User: The target is a bacterial GCN5-related N-acetyltransferase: MEYYFENLSNEDRKPVIDIFNHYIENSFAAYFENKVSYDFFNGFMRISEGYPRIAVKSNNGELIGFALLRPYNPIPTFRRTAVISYFIKPTHIRKGIGKSILENLIGKAKEMGIDSILASISSLNEISINFHLKNGFMKCGVLSKVGHKFGKDFDEILMQKIL

The starting nanobody is: ELQLVESGGGLVQAGGSLTVSCAASGRTFSLWTMGWSRQAPGKERELVAGIRFDGRTTYADTVKGRFTISRDNAKNTLYLQMNSLKPEDTAMYYCAAVKLVGVNSWEEYWGQGTQVTVSG

In silico complex, binder last:
């Protein structure tokens, strides 16, 4: 199956939130406990304003994932550091899409002068931790037992890729 | 602590121009990424324009070339200049801002909206 990238746009609202809500309800990949409304899409677009943000679509136009960079901190001292978030529809994981997303966003990050990318990952999301390690991120911090979801405590693992 | 109040909406003829404003309360206005969204009757809300804390702007395809977003950090005010207005631009226009509250979390702030109606 082939896929392509487009800039994330208002037309992607419903499928983006449907994917995000799936991860909210079924995983530690999203930190929210309860589903969000479709209006939450405005939050994704606002926080990523001026940063790379992409829709991942199958050849038939179906949205199968999305990804964005956003500021680590709005104070200008920190402008070269971004935070990555991405989500892939569960039916399309393990097909190399995550690596392609990362390569795309890294290229765009470099073009805008970003030289450090952070990821915030639940200690209970081992697949994501291993994926980021494999793709050149290093663990750079642990906030112990700061999260609680589904009756379980978890750590916030901070990972960094220096570009 | 951040409050957003829109003003400047009204009735305007097709082809005309209008500026809407958003007054923000708070001492950290210059650190916020802000923007405008709109909701037409019977339609989903859509992002119209955004402006990053460092002044970089983006626009929805439907308004590019006609709308200009700007901010005045000294006056804590966000603007949307709308030119060449079309009946399709009729909507409630909302000011929005985001505050980062952690590495992987943020809060959104919204105004009450200001109505823009384009006739003709």

How does it sit?

Reply: All structures and binding outcomes here are computed predictions, not measurements. Numbering is sequential along each chain, not an antibody scheme. The nanobody's framework and CDR3 cover the target helix around F40 to I47, CDR2 meets target E49, and CDR3 reaches across to target R70.

User: What about mutating the binder's I to V at position 51 and S to T at position 105?

Reply: I51 in CDR2 grazes target E49, and S105 in CDR3 grazes target R70. Predicted binding is about the same. Both replacements stay peripheral, and neither is kept.

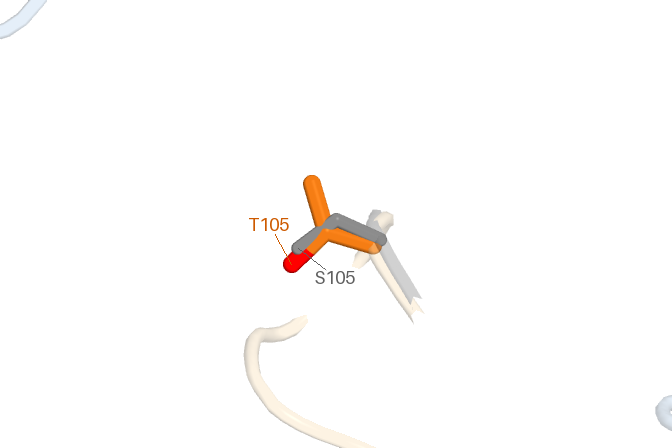
S to T at position 105, with the old side chain gray and the new orange; target residues, where drawn, are blue. These views use one predicted model apiece and draw its polar contacts as dashes; a bond that most other predictions lack is treated as absent in the text.

User: And T to R at position 33 with F to A at position 53?

Reply: T33 in CDR1 touches target E49, while F53 in CDR2 rests on target P71 and P74. Little change is expected, so the parent sequence stays. R33 reaches target I47, P71 and the E49 backbone, perhaps offsetting the lost ring.

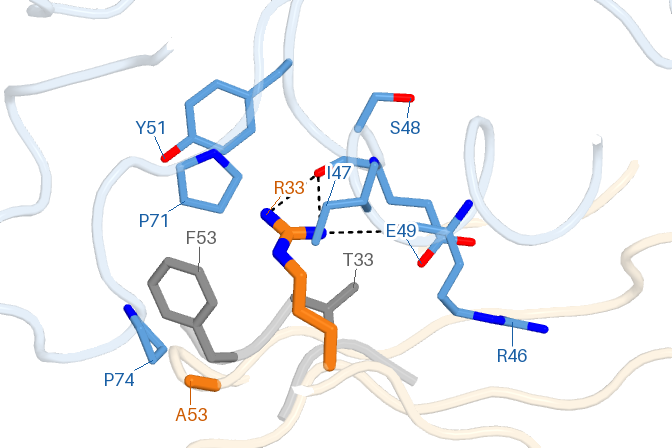
T to R at position 33 and F to A at position 53, near target E49, P71 and P74.

User: V to Q at position 98?

Reply: V98 in CDR3 lies against target R46 and I47. The mutation is expected to hurt badly. No reliable pose emerges, but a polar amide probably suits this greasy contact poorly.

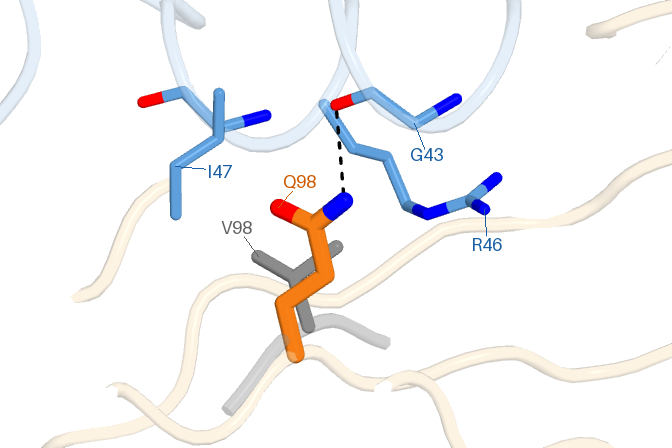
V to Q at position 98, near target R46 and I47.

User: T to D at position 33?

Reply: T33 touches target E49. Predicted binding is weaker. The mutant's placement is uncertain, though repulsion between the two carboxylates is plausible.

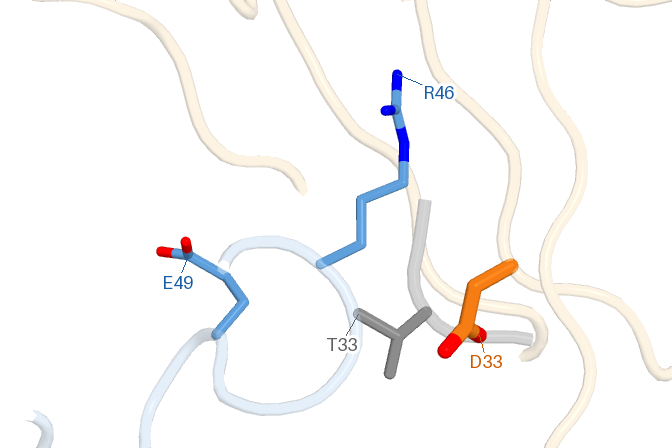
T to D at position 33, near target R46 and E49.

User: How about T to S at position 58?

Reply: T58 in CDR2 leans on target E49 and hydrogen-bonds to it through backbone and side chain. Predicted binding is stronger, making this the parent sequence. Serine keeps both bonds, possibly fitting more easily without the methyl group.

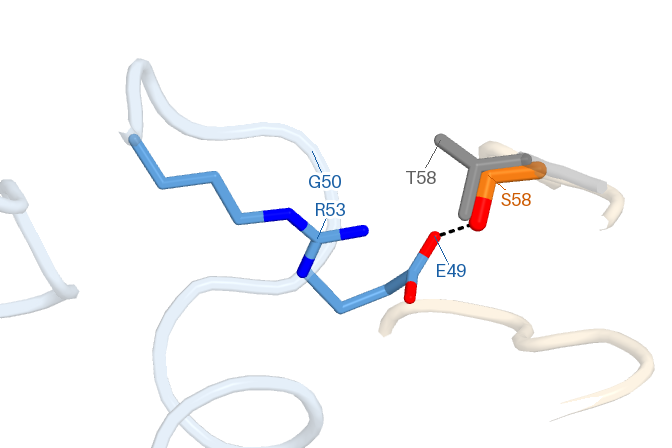
T to S at position 58, near target E49 and R53.

User: R to W at position 52?

Reply: R52 in CDR2 lies along target E49 and Y51 and hydrogen-bonds to the target's G50 backbone. Predicted binding is far weaker, with no dependable pose. A rigid indole probably cannot mimic arginine's flexible reach.

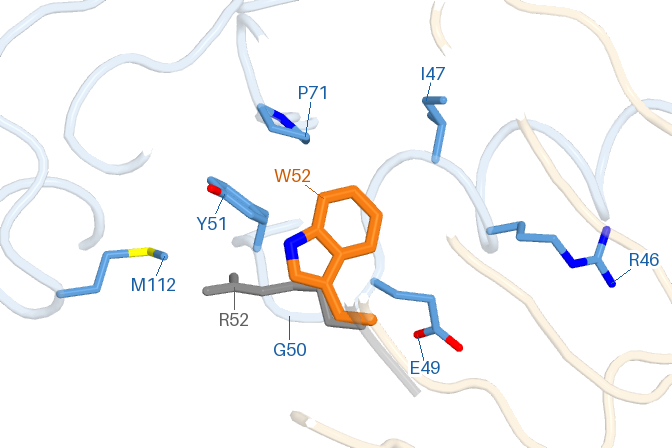
R to W at position 52, near target E49, G50 and Y51.

User: R to V at position 56 with N to S at position 104?

Reply: R56 in CDR2 brushes target M112, and N104 in CDR3 touches target S120. The pair is expected to help and is carried forward. V56 skims target E49 and G50, while S104 meets target Y31 and hydrogen-bonds to E156. That bond may contribute, but neither mutation is tested alone.

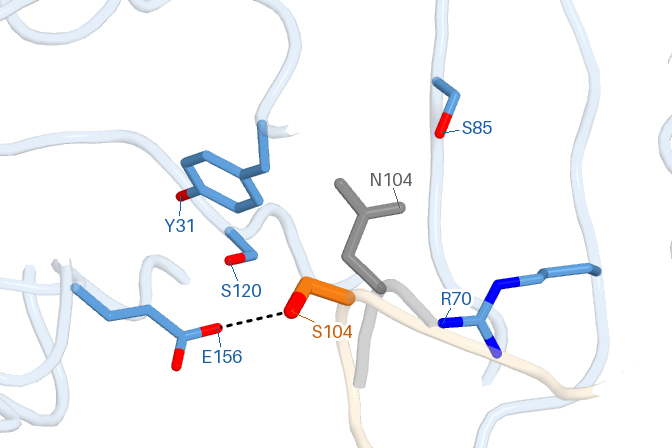
N to S at position 104, near target Y31, S120 and E156.

User: G to T at position 102?

Reply: G102 in CDR3 makes a backbone hydrogen bond to target R70. Predicted binding strengthens, and threonine joins the parent sequence. It makes the same bond, so the contacts leave the gain unexplained.

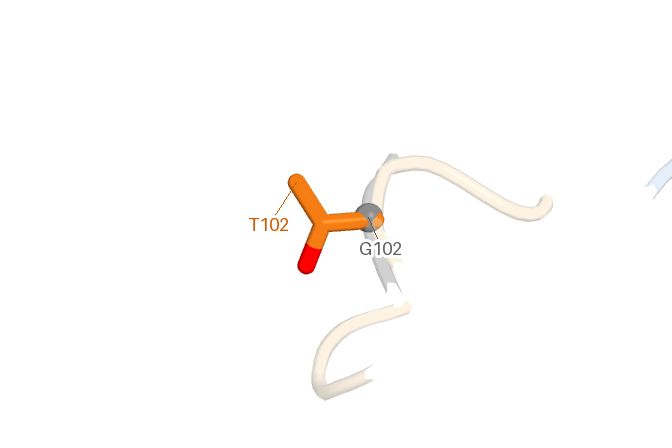
G to T at position 102.

User: S to P at position 58?

Reply: S58 hydrogen-bonds to target E49. Proline is expected to hurt greatly. It still touches E49, but has neither a hydroxyl nor a backbone NH to donate a bond, which likely matters.

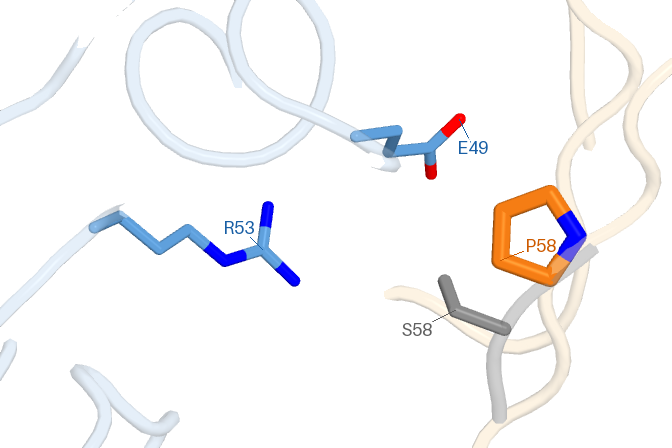
S to P at position 58, near target E49 and R53.

User: What of G to A at position 50 with S to F at position 104?

Reply: Binder G50 in CDR2 grazes target E49, and S104 contacts target Y31 and E156. This mutant has far weaker predicted binding and cannot be placed reliably. Either larger side chain might crowd the interface, and phenylalanine cannot replace serine's hydrogen bond.

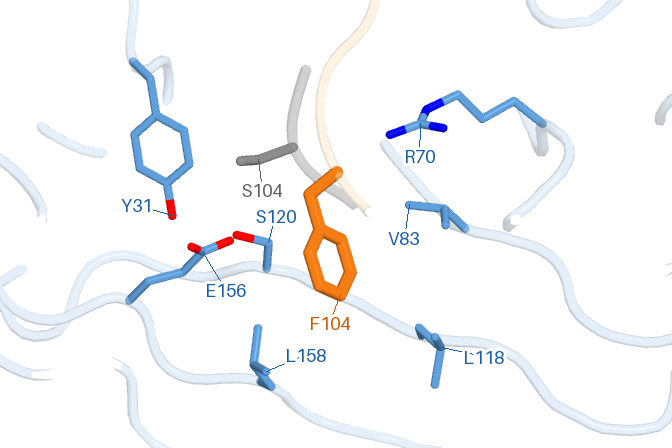
S to F at position 104, near target Y31 and E156.

User: G to Q at position 50 with E to D at position 108?

Reply: Binder G50 sits lightly against target E49, and E108 in CDR3 forms a salt bridge with target R46. Together the mutations are expected to hurt. D108 keeps the bridge, and Q50 hydrogen-bonds to target M45, R46 and E49. However, binder S37 and L47 lose hydrogen bonds, suggesting a displaced framework.

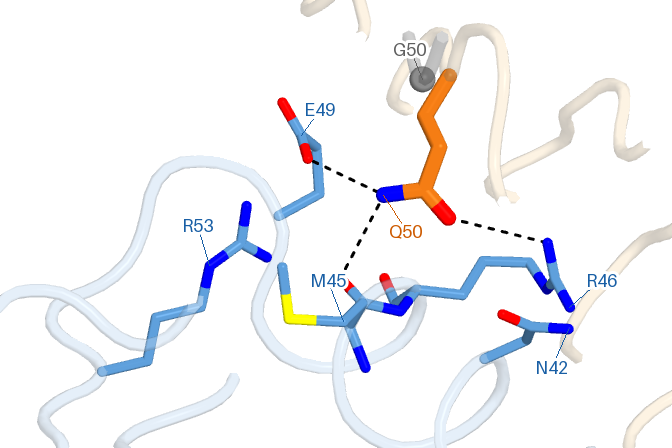
G to Q at position 50, near target M45, R46 and E49.

User: T to K at position 57?

Reply: T57 in CDR2 only brushes target E49. Predicted binding holds level, and the parent sequence stays. Lysine forms no salt bridge, apparently remaining too peripheral.

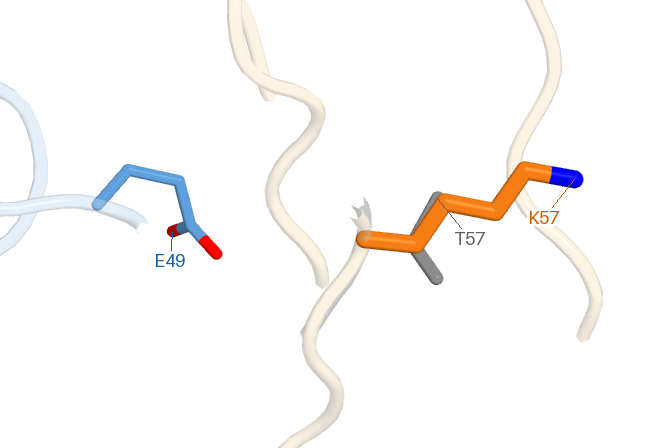
T to K at position 57, near target E49.

User: A to Q at position 97?

Reply: A97 in CDR3 has marginal contact with target R46. Much weaker binding is predicted. Glutamine finds no lasting target partner, and binder A96 loses its contact with R46, so the added bulk may distort the loop's base.

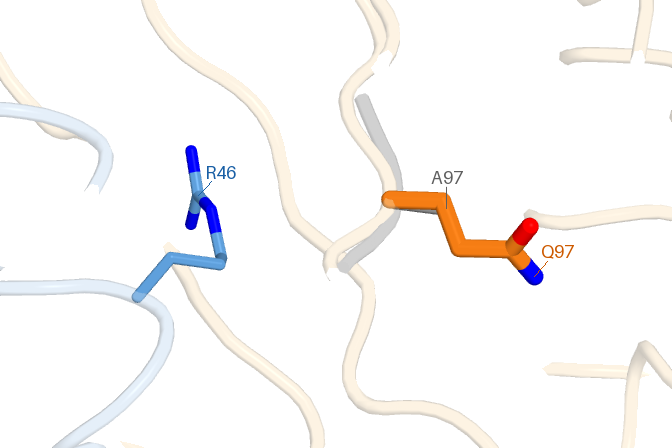
A to Q at position 97, near target R46.

User: T to N at position 57 with L to I at position 100?

Reply: T57 skims target E49, and L100 in CDR3 rests on target I47, R70 and P71. Predicted binding is stronger, and both enter the parent sequence. N57 stays peripheral, I100 touches target I47, P71 and P74, and binder W106 regains target R70. Isoleucine's branching may suit this nonpolar patch, though the two effects cannot be separated.

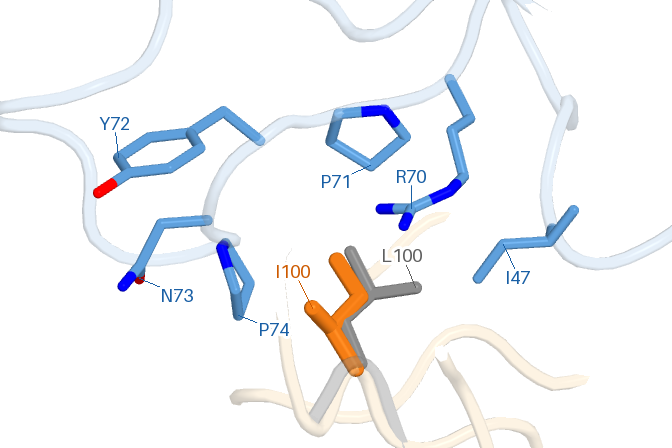
L to I at position 100, near target I47, P71 and P74.

User: R to K at position 52 with V to Y at position 103?

Reply: R52 contacts target E49, G50 and Y51, while V103 in CDR3 nestles against target Y72, V83 and L118. This combination is expected to hurt severely. K52 loses the bond to target G50, and Y103 trades target V83 and L118 for S120, E156 and L158. Shorter reach at one site or excess bulk at the other could be responsible.

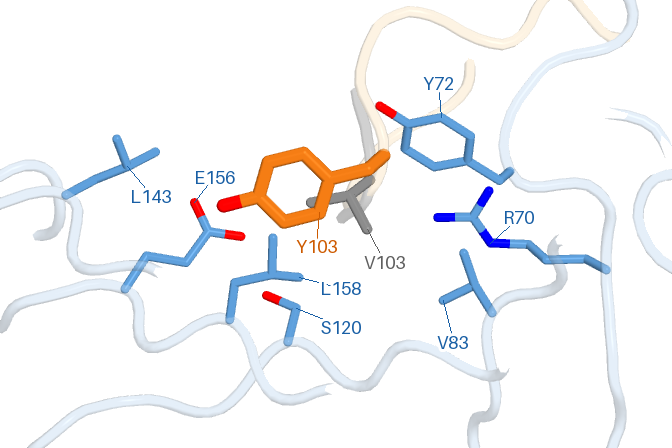
V to Y at position 103, near target Y72, E156 and L158.

User: V to A at position 98 with V to L at position 103?

Reply: V98 touches target R46 and I47, and V103 touches target Y72, V83 and L118. The prediction is weaker binding. A98 loses target I47, L103 adds target S120, and binder S104 loses its bond to target E156. Alanine may leave a gap, or leucine may nudge its neighbor.

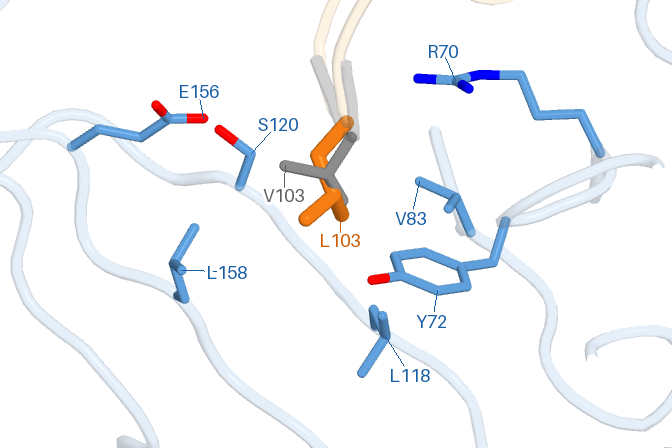
V to L at position 103, near target V83, L118 and S120.

User: R to Y at position 52?

Reply: R52 lies on target E49 and Y51 and bonds to the target's G50 backbone. Tyrosine is expected to hurt. It touches all three but hydrogen-bonds to Y51 instead, suggesting that arginine's backbone bond is hard to replace.

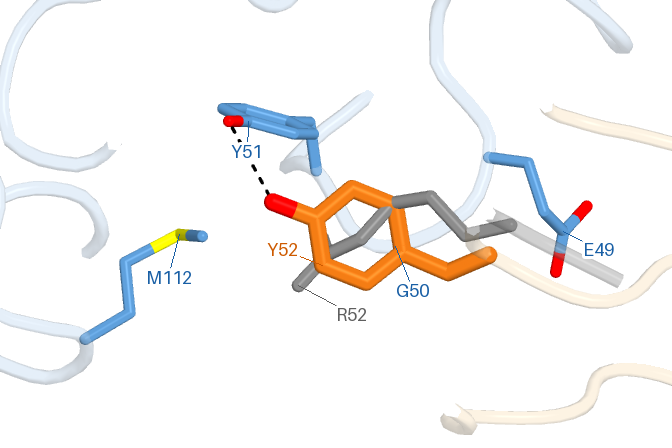
R to Y at position 52, near target E49, G50 and Y51.

User: Which design comes out best?

Reply: It combines V56, N57, S58, I100, T102 and S104, with a confidently modelled interface and far stronger predicted binding than the start: ELQLVESGGGLVQAGGSLTVSCAASGRTFSLWTMGWSRQAPGKERELVAGIRFDGVNSYADTVKGRFTISRDNAKNTLYLQMNSLKPEDTAMYYCAAVKIVTVSSWEEYWGQGTQVTVSG

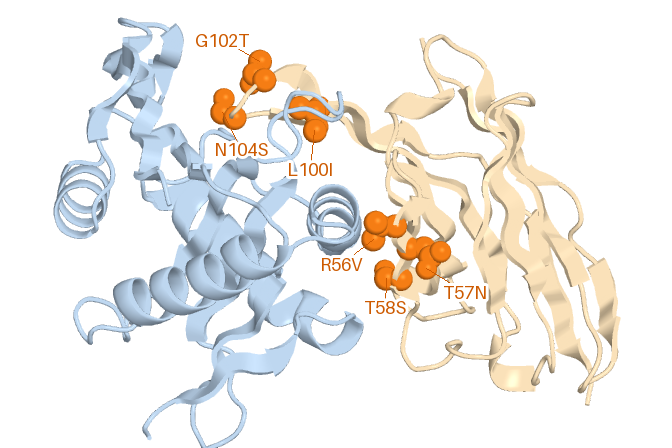
The final complex, with the target pale blue, the binder pale orange and side chains differing from the start as orange spheres.

User: What does this target want from a binder?

Reply: The predictions favor branched, nonpolar CDR3 side chains: V98 and I100 around target I47, and V103 against target Y72, V83 and L118. They also favor threonine at 102 and well-placed hydrogen-bond donors: R52 for the target's G50 backbone, S58 for target E49 and probably S104 for target E156. Binder W106 covers the target helix, supported by framework S37, R45 and L47, though none is varied here. Binder E108 pairs with target R46.

The predictions disfavor aspartate at binder position 33, aromatics at 52, proline at 58 and glutamine at 97 or 98. Extra bulk at 50, 103 or 104 also looks unhelpful, even where it adds contacts, although that evidence comes only from paired mutations.